Target, an acyl carrier protein from Bacillota: MQTAYENEIKERVIEVVKRNSMFNAENVSESSNIRRDHGIDSIKMVELVVDLEDEFDIEVDSCSLSFENFSTVELIIRYVIGKAGNGGEA

Starting design, a 94-residue minibinder: SDEELERELRREARKIIRQLKKLLVKRRDYRRQLAELEASADGVGAGGPGFAATRAHLIRSIAKIEIILAELSRELDEVMEELAEVRERRRRQQ

Folding the sequences together gives this model.
């Protein structure tokens, strides 16, 4: 069951992904594959990470960064929720 | 082995990503400085010699970073393609 807090994070992540999309930005959803569906290649994904860090005031450790964790919007949302819930724990 | 190759490719990708992230943050900082500089010029009398020199420095710094970003992005794409091939090969061996 998603909370109002988690729904807010979902909406904010979707907006960040839309800003970084090369095409089809209006159709960004949780199920989206960011490379296939929105043209977010390797450099755009790193740009997306920087935007997420700024939006949520979190630090994405490059050792923790995995393209598996960032392949879909759903995975990105889960990652952000986990980091925000831990209060930026190192 | 394919397990070790995958591990080495992931290590290589992470090194490139660290470099990209540092440069993207630096570009963001320069872009912010440039925007602040230009916003003050829109207000009052900030178009002196110091303004032009500072603006030129920021523009050049951003351009240099973008050249490096392009090369690192190409390198990352190559590593990610190799990684995808190794992972597909391992999956088929399952």
């Amino acid at each position: 069951m998603q909370t109002a807090y988690e729904n807010e994070i979902k909406e904010r992540v979707i907006e960040v992904v839309k800003r970084n999309s090369m095409f089809n930005a209006e159709n960004v959803s949780e199920s989206s594959n960011i490379r296939r569906d929105h043209g977010i290649d390797s450099i755009k994904m790193v740009e997306l990470v920087v935007d997420l860090e700024d939006e949520f005031d979190i630090e994405v450790d490059s050792c923790s960064l995995s393209f598996e964790n960032f392949s879909t919007v759903e995975l990105i949302i889960r990652y952000v929720i986990g980091k925000a819930g831990n209060g930026g724990e190192a | 082995s394919d397990e070790e190759l995958e591990r080495e490719l992931r290590r290589e990708a992470r090194k490139i990503i660290r470099q990209l992230k540092k440069l993207l943050v630096k570009r963001r900082d320069y872009r912010r400085q440039l925007a602040e500089l230009e916003a003050s010029a829109d207000g009052v009398g900030a178009g002196g010699p110091g303004f032009a020199a500072t603006r030129a420095h920021l523009i050049r710094s951003i351009a240099k970073i973008e050249i490096i970003l392009a090369e690192l992005s190409r390198e990352l794409d190559e590593v990610m393609e190799e990684l995808a091939e190794v992972r597909e090969r391992r999956r088929r061996q399952q």

The site is a largely helical stretch of the target from Ser42 to Glu68. It combines hydrophobic residues (Ile43, Met45, Val46, Val50, Leu65, Phe67) with acidic ones (Glu47, Glu53, Asp54, Glu68), and the binder meets it with two helices. All structures and changes in binding described here are computed, and none has been confirmed by measurement. Each mutant is compared with the working design, the best so far, which is initially the starting design.

## Mutant 1

What is the net effect on binding of Arg14Val/Arg87Lys?

Result: A net gain is predicted. In helix 1, Arg14 lies against target Cys63, while the compact Val14 rests on both Ser62 and Cys63, an uncharged spot that may suit it better. In helix 2, Lys87 keeps the salt bridge to target Glu68 but loses the packing that arginine adds. Binder Arg32 also gains a salt bridge to target Asp54. Neither substitution is tested alone, and both enter the working design.

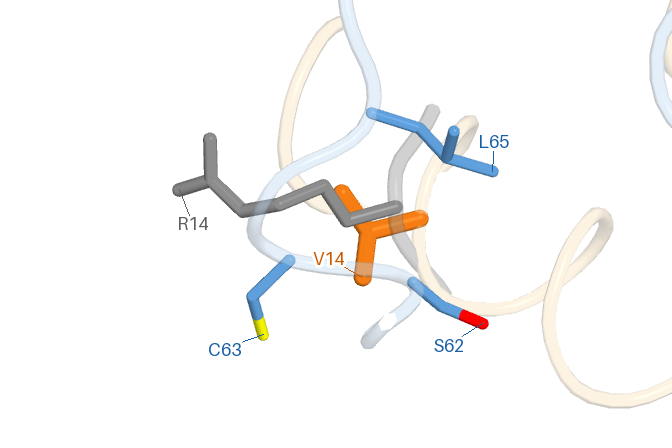
Arg14Val beside target Ser62, Cys63 and Leu65, with the old side chain in gray, the new one in orange and target residues in blue. Dashes in these pictures mark polar contacts in a single prediction; the description keeps to bonds found in a majority of the models.

## Mutant 2

How does Arg10Gln/Leu20Ala bind compared with the working design?

Result: It is predicted to bind about as well. Both positions lie in helix 1. Gln10 gives up a salt bridge to target Glu68, and Ala20 only grazes target Ile43 and Val46, which leucine packs against. These contacts seem dispensable here, but neither substitution is kept.

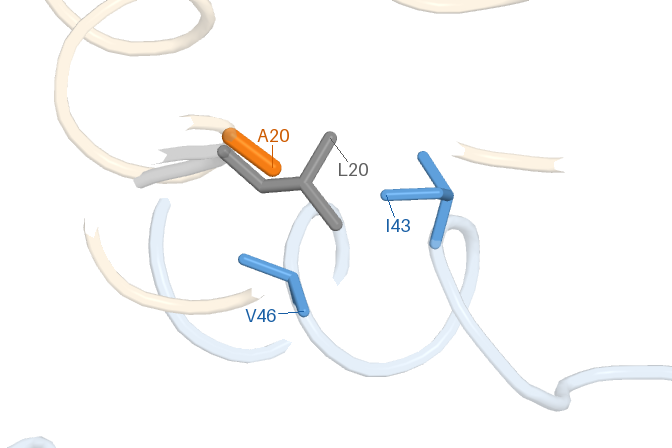
Leu20Ala with target Ile43 and Val46.

## Mutant 3

In which direction, if any, does Arg18Asp/Leu24Phe/Ser73Gly/Val79Ala move binding?

Result: Upward, with improved binding predicted. In helix 1, Asp18 hydrogen-bonds to target Ser62, which arginine hardly reaches. Phe24 keeps leucine's contacts with target Val46, Glu47 and Val50 and adds Ile43, so its ring plausibly covers more hydrophobic surface. In helix 2, Gly73 loses most of serine's contact with target Ile43, and neither residue at position 79 holds a contact. Binder Ile17 and Lys21 gain packing on target Ser62 and Val50, respectively. The credit cannot be divided, and all four substitutions are carried forward.

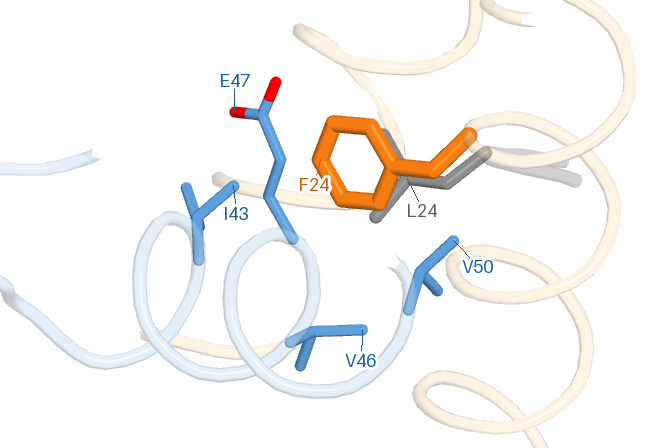
Leu24Phe with target Ile43, Val46, Glu47 and Val50.

## Mutant 4

Is Val14Thr/Asp18Asn/Phe24His/Asp77Ser beneficial, detrimental or neutral?

Result: Strongly detrimental, by prediction. Thr14 loosens its hold on target Ser62 and Cys63, and His24 loses target Ile43 and Val46. Asn18 preserves the hydrogen bond to target Ser62, while position 77 in helix 2 trades a faint contact with target Ser42 for one with Ile43. Making two hydrophobic packing residues more polar is a likely cause, though neither change is isolated. The mutant is discarded.

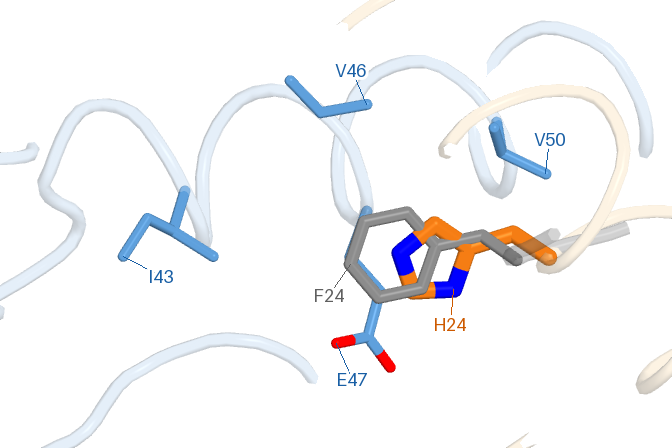
Phe24His with target Ile43, Val46, Glu47 and Val50.

## Mutant 5

What net effect does Phe24Tyr have on binding?

Result: A large net loss is predicted. Tyr24 still packs against target Glu47 and Val50 and gains a hydrogen bond to Asp51, but it leaves Ile43 and Val46, just as histidine does. New packing of binder Arg10 on target Phe67 and binder Met80 on target Ser66 does not compensate. A polar group apparently draws the ring away from the hydrophobic patch, so Phe24 stays.

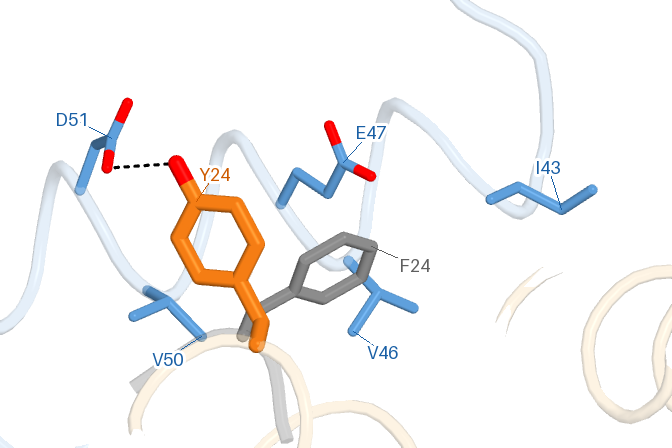
Phe24Tyr with target Ile43, Val46, Glu47, Val50 and Asp51.

## Mutant 6

How does the binding of Lys21Gln/Val25Met/Arg32Tyr/Gly73Arg compare with that of the working design?

Result: It is predicted to be far weaker. The binder adopts a different pose, in which none of the new residues has a stable target contact. Lys21, in helix 1, loses its packing on target Val50, its salt bridge to Glu53 and its hydrogen bond to the Val60 backbone. Light touches of Val25 on target Val50 and Gly73 on target Ile43 also vanish, while Arg32 has no steady contact to lose. Removing the lysine is a plausible cause, but the changed pose obscures individual effects. Nothing is kept.

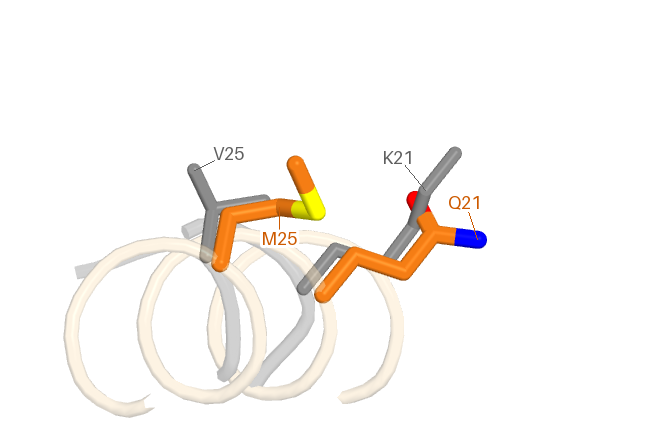
Lys21Gln and Val25Met, with the old binder laid onto the new pose and no target residue close enough to draw.

## Mutant 7

Which way, if at all, does binding shift with Met80Phe?

Result: Upward, as binding is predicted to improve. In the working design, Met80 in helix 2 has no lasting contact with the target. Phe80 packs against target Ser42, Met45 and Phe67. The rigid aromatic ring probably fills this mostly hydrophobic patch better than a flexible methionine does, and it joins the working design.

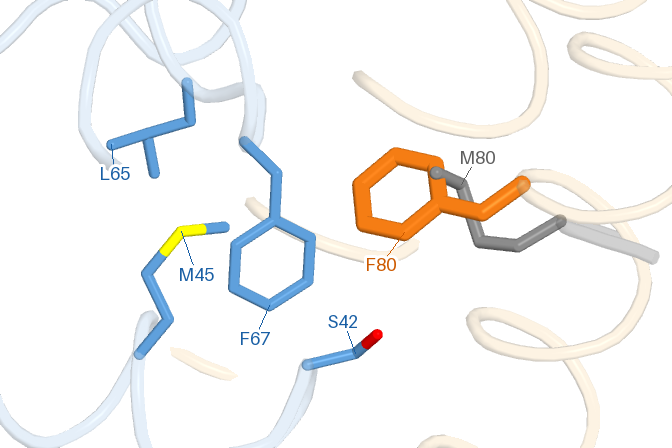
Met80Phe with target Ser42, Met45, Leu65 and Phe67.

## Mutant 8

Which label fits Arg10Gln/Asp29Met: beneficial, detrimental or neutral?

Result: Neutral, by prediction. Arg10 has no steady contact in this working design, and Gln10 merely brushes target Cys63. Position 29, also in helix 1, engages the target with neither side chain. The working design is unchanged.

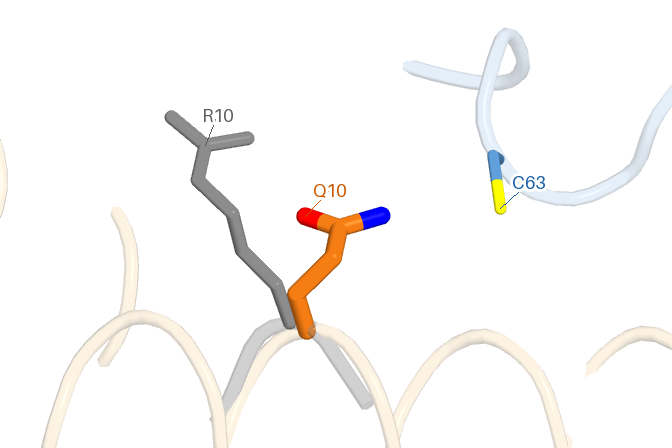
Arg10Gln with target Cys63.

## Mutant 9

What is the net effect of introducing Leu20Phe/Arg27Lys/Phe80Ile/Lys87Glu?

Result: A large net loss in predicted binding. Phe20 adds target Glu47 to leucine's contacts, but binder Phe24 loses target Ile43 and Val46, perhaps because the two rings compete for space. Lys27, in helix 1, drops arginine's salt bridge to target Glu47. Ile80 retains only target Phe67, and Glu87 replaces the salt bridge to target Glu68 with a like charge that makes no contact. Any of these could contribute, and none is kept.

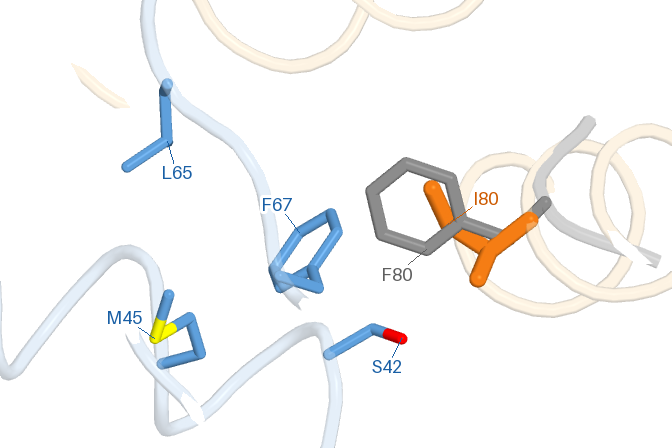
Phe80Ile with target Ser42, Met45, Leu65 and Phe67.

## Mutant 10

How well does Arg32Lys/Ile59Glu bind relative to the working design?

Result: About equally well, according to the prediction. Neither position 32 in helix 1 nor position 59 in helix 2 holds a target contact before or after, which fits the lack of effect. The working design stands.

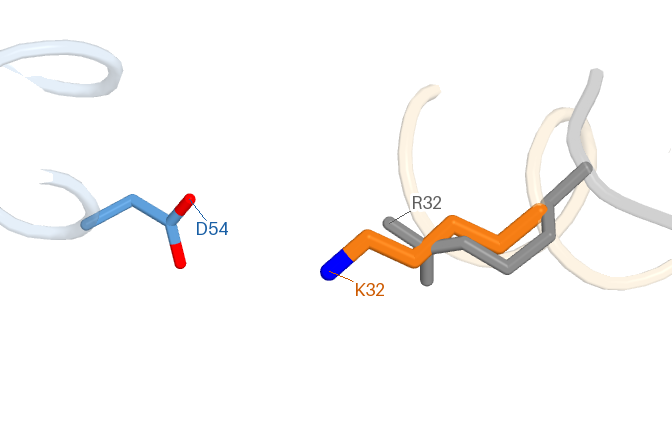
Arg32Lys with target Asp54.

## Mutant 11

What is the direction of any change in binding for Val14Tyr/Arg28His/Asp77Asn/Phe80Thr?

Result: Sharply downward, in the prediction. Tyr14 keeps target Cys63 but loses Ser62. His28, in helix 1, loses arginine's salt bridge to target Asp54, and Asn77 lacks the hydrogen bond that Asp77 makes to target Ser42 in this working design. The small, polar Thr80 leaves target Met45 and Phe67 and scarcely reaches Ser42. Binder Lys87 also loses its salt bridge to target Glu68. With contacts lost along both helices, no single cause stands out, and the mutant is dropped.

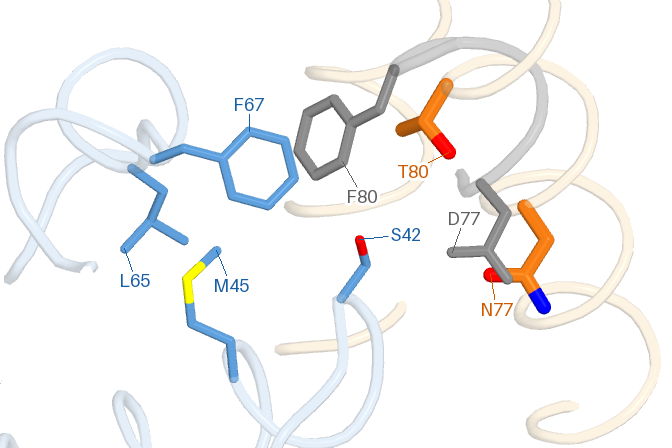
Phe80Thr and Asp77Asn with target Ser42, Met45, Leu65 and Phe67.

## Mutant 12

Would you label Val25Ala beneficial, detrimental or neutral?

Result: Detrimental, by prediction. Val25, in helix 1, touches target Val50 only lightly, and alanine has no steady contact at all. Valine may help shield the edge of the hydrophobic patch, though so faint a contact does not fully explain the loss. Val25 is retained.

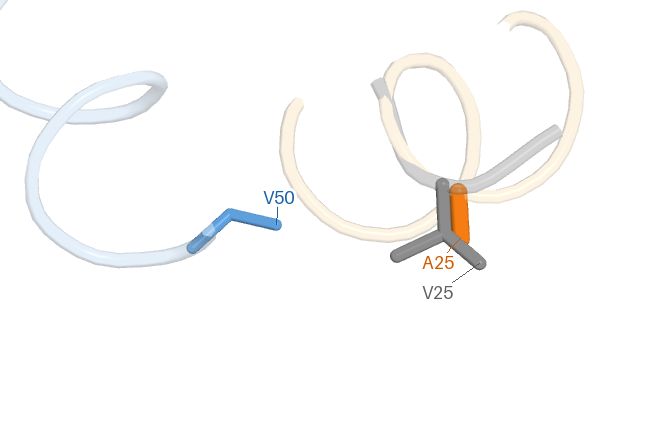
Val25Ala with target Val50.

## Mutant 13

What net effect on binding follows from Ile17Leu/Arg27Lys/Gly73Gln/Lys87Arg?

Result: A large net loss is expected. In helix 1, Ile17 packs against target Val46, Ser62 and Leu65, whereas the differently branched leucine keeps only Leu65. Lys27 again fails to form the salt bridge to target Glu47. Gln73 gains a hydrogen bond to target Asp41 and packing on Ile43, and Arg87 keeps the bridge to target Glu68, but binder Phe80 loses target Met45. The lost contacts seem to outweigh the new ones, and no substitution is adopted.

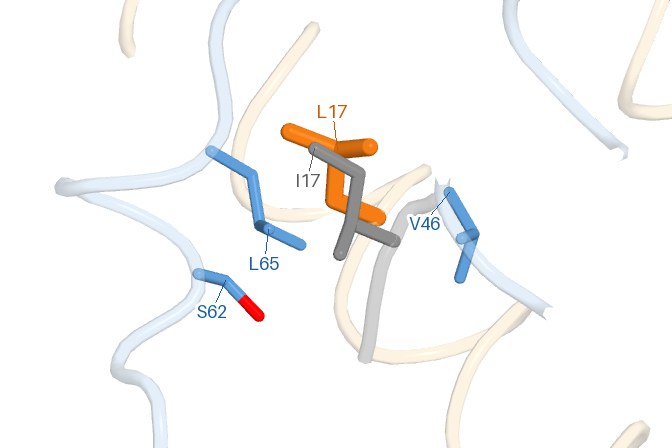
Ile17Leu with target Val46, Ser62 and Leu65.

## Mutant 14

Compared with the working design, how does Arg10Lys/Asp29Met/Glu38Asp/Lys64Glu bind?

Result: Much the same, by prediction. Positions 10, 29 and 38 in helix 1 and position 64 in helix 2 have no steady target contacts in either form. Binder Arg32 gains a salt bridge to target Asp54 without evident benefit. The substitutions are not kept.

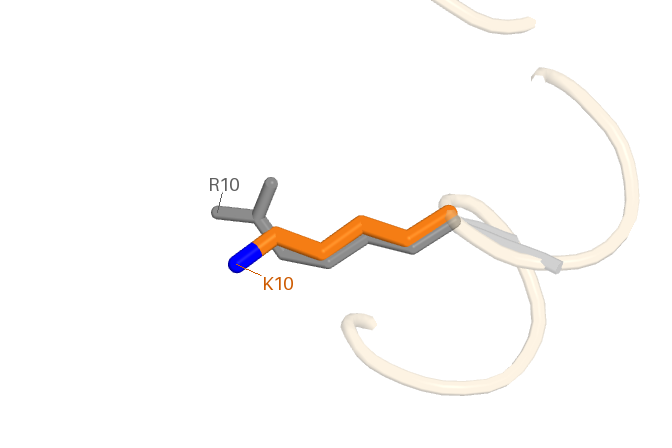
Arg10Lys, with no target residue near enough to draw.

## Mutant 15

Does Ala46Pro move binding up, down or neither way?

Result: No directional change is predicted. Binder position 46 lies in the loop between the helices, where neither alanine nor proline engages the target. The loop appears to tolerate proline's restricted backbone, but alanine stays.

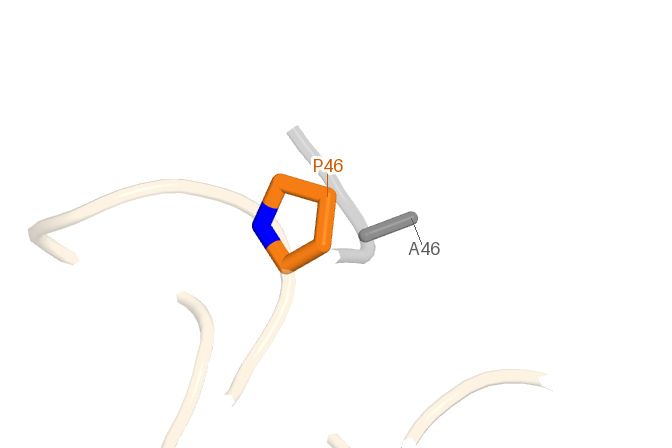
Ala46Pro, with no target residue within drawing range.

## Mutant 16

Is Arg28Leu/Arg32Lys best called beneficial, detrimental or neutral?

Result: Detrimental, according to the prediction. Leu28 lies against target Asp54 but cannot pair with its charge as arginine does. Lys32, a turn further along helix 1, picks up a salt bridge to Asp54 without making up the difference. Since Arg32Lys is part of neutral mutant 10, losing Arg28 is the likelier cause. Neither substitution is kept.

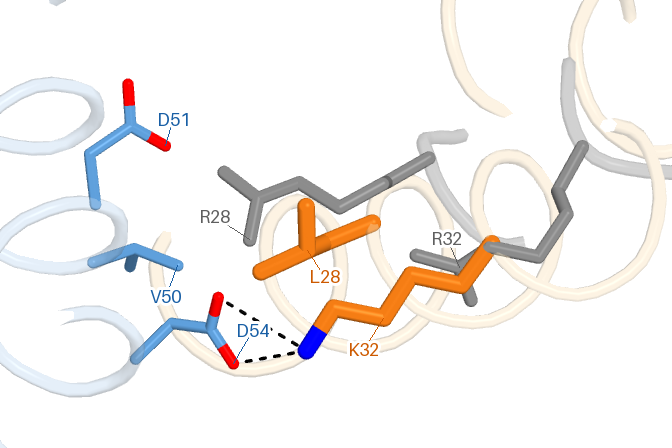
Arg28Leu and Arg32Lys with target Val50, Asp51 and Asp54.

## The final design

The best design overall is mutant 7, which carries Arg14Val/Arg18Asp/Leu24Phe/Ser73Gly/Val79Ala/Met80Phe/Arg87Lys. It is predicted to bind far better than the starting design, and its interface is modelled with confidence.

Final sequence: SDEELERELRREAVKIIDQLKKLFVKRRDYRRQLAELEASADGVGAGGPGFAATRAHLIRSIAKIEIILAELGRELDEAFEELAEVKERRRRQQ

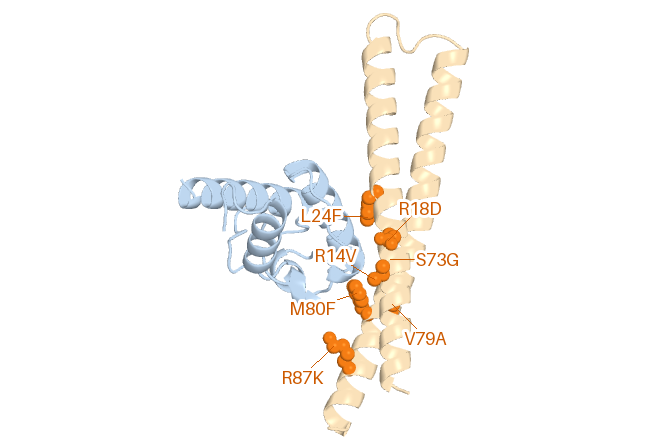
The final complex, with the target in pale blue, the binder in pale orange and side chains that differ from the start as orange spheres.

## What this target wants

The predictions favor nonpolar aromatic rings at two binder positions: Phe24 over target Ile43, Val46 and Val50, and Phe80 against target Ser42, Met45 and Phe67. Single substitutions support both choices. Branched hydrophobic residues suit binder positions 14, 17 and 25, while Leu20 and Leu76 add packing on target Ile43 and Val46 and on target Ser42, respectively.

Around this core, the predictions favor positive charges facing the target's acids: binder Lys21 to Glu53, Arg27 to Glu47, Arg28 to Asp54 and Lys87 to Glu68. Binder Asp18 and Asp77 supply hydrogen bonds to target Ser62 and Ser42. Evidence for these polar contacts comes from combined substitutions and is less certain. Binder positions 10, 29, 32, 38, 46, 59 and 64 tolerate the changes made in the neutral mutants.

The predictions argue against a polar ring at binder position 24, even one that gains a hydrogen bond, and against trimming Val25 to alanine. More tentatively, they disfavor smaller side chains at 80, bulky ones at 20 or 73, and removal of the charges that pair with the target's acidic residues.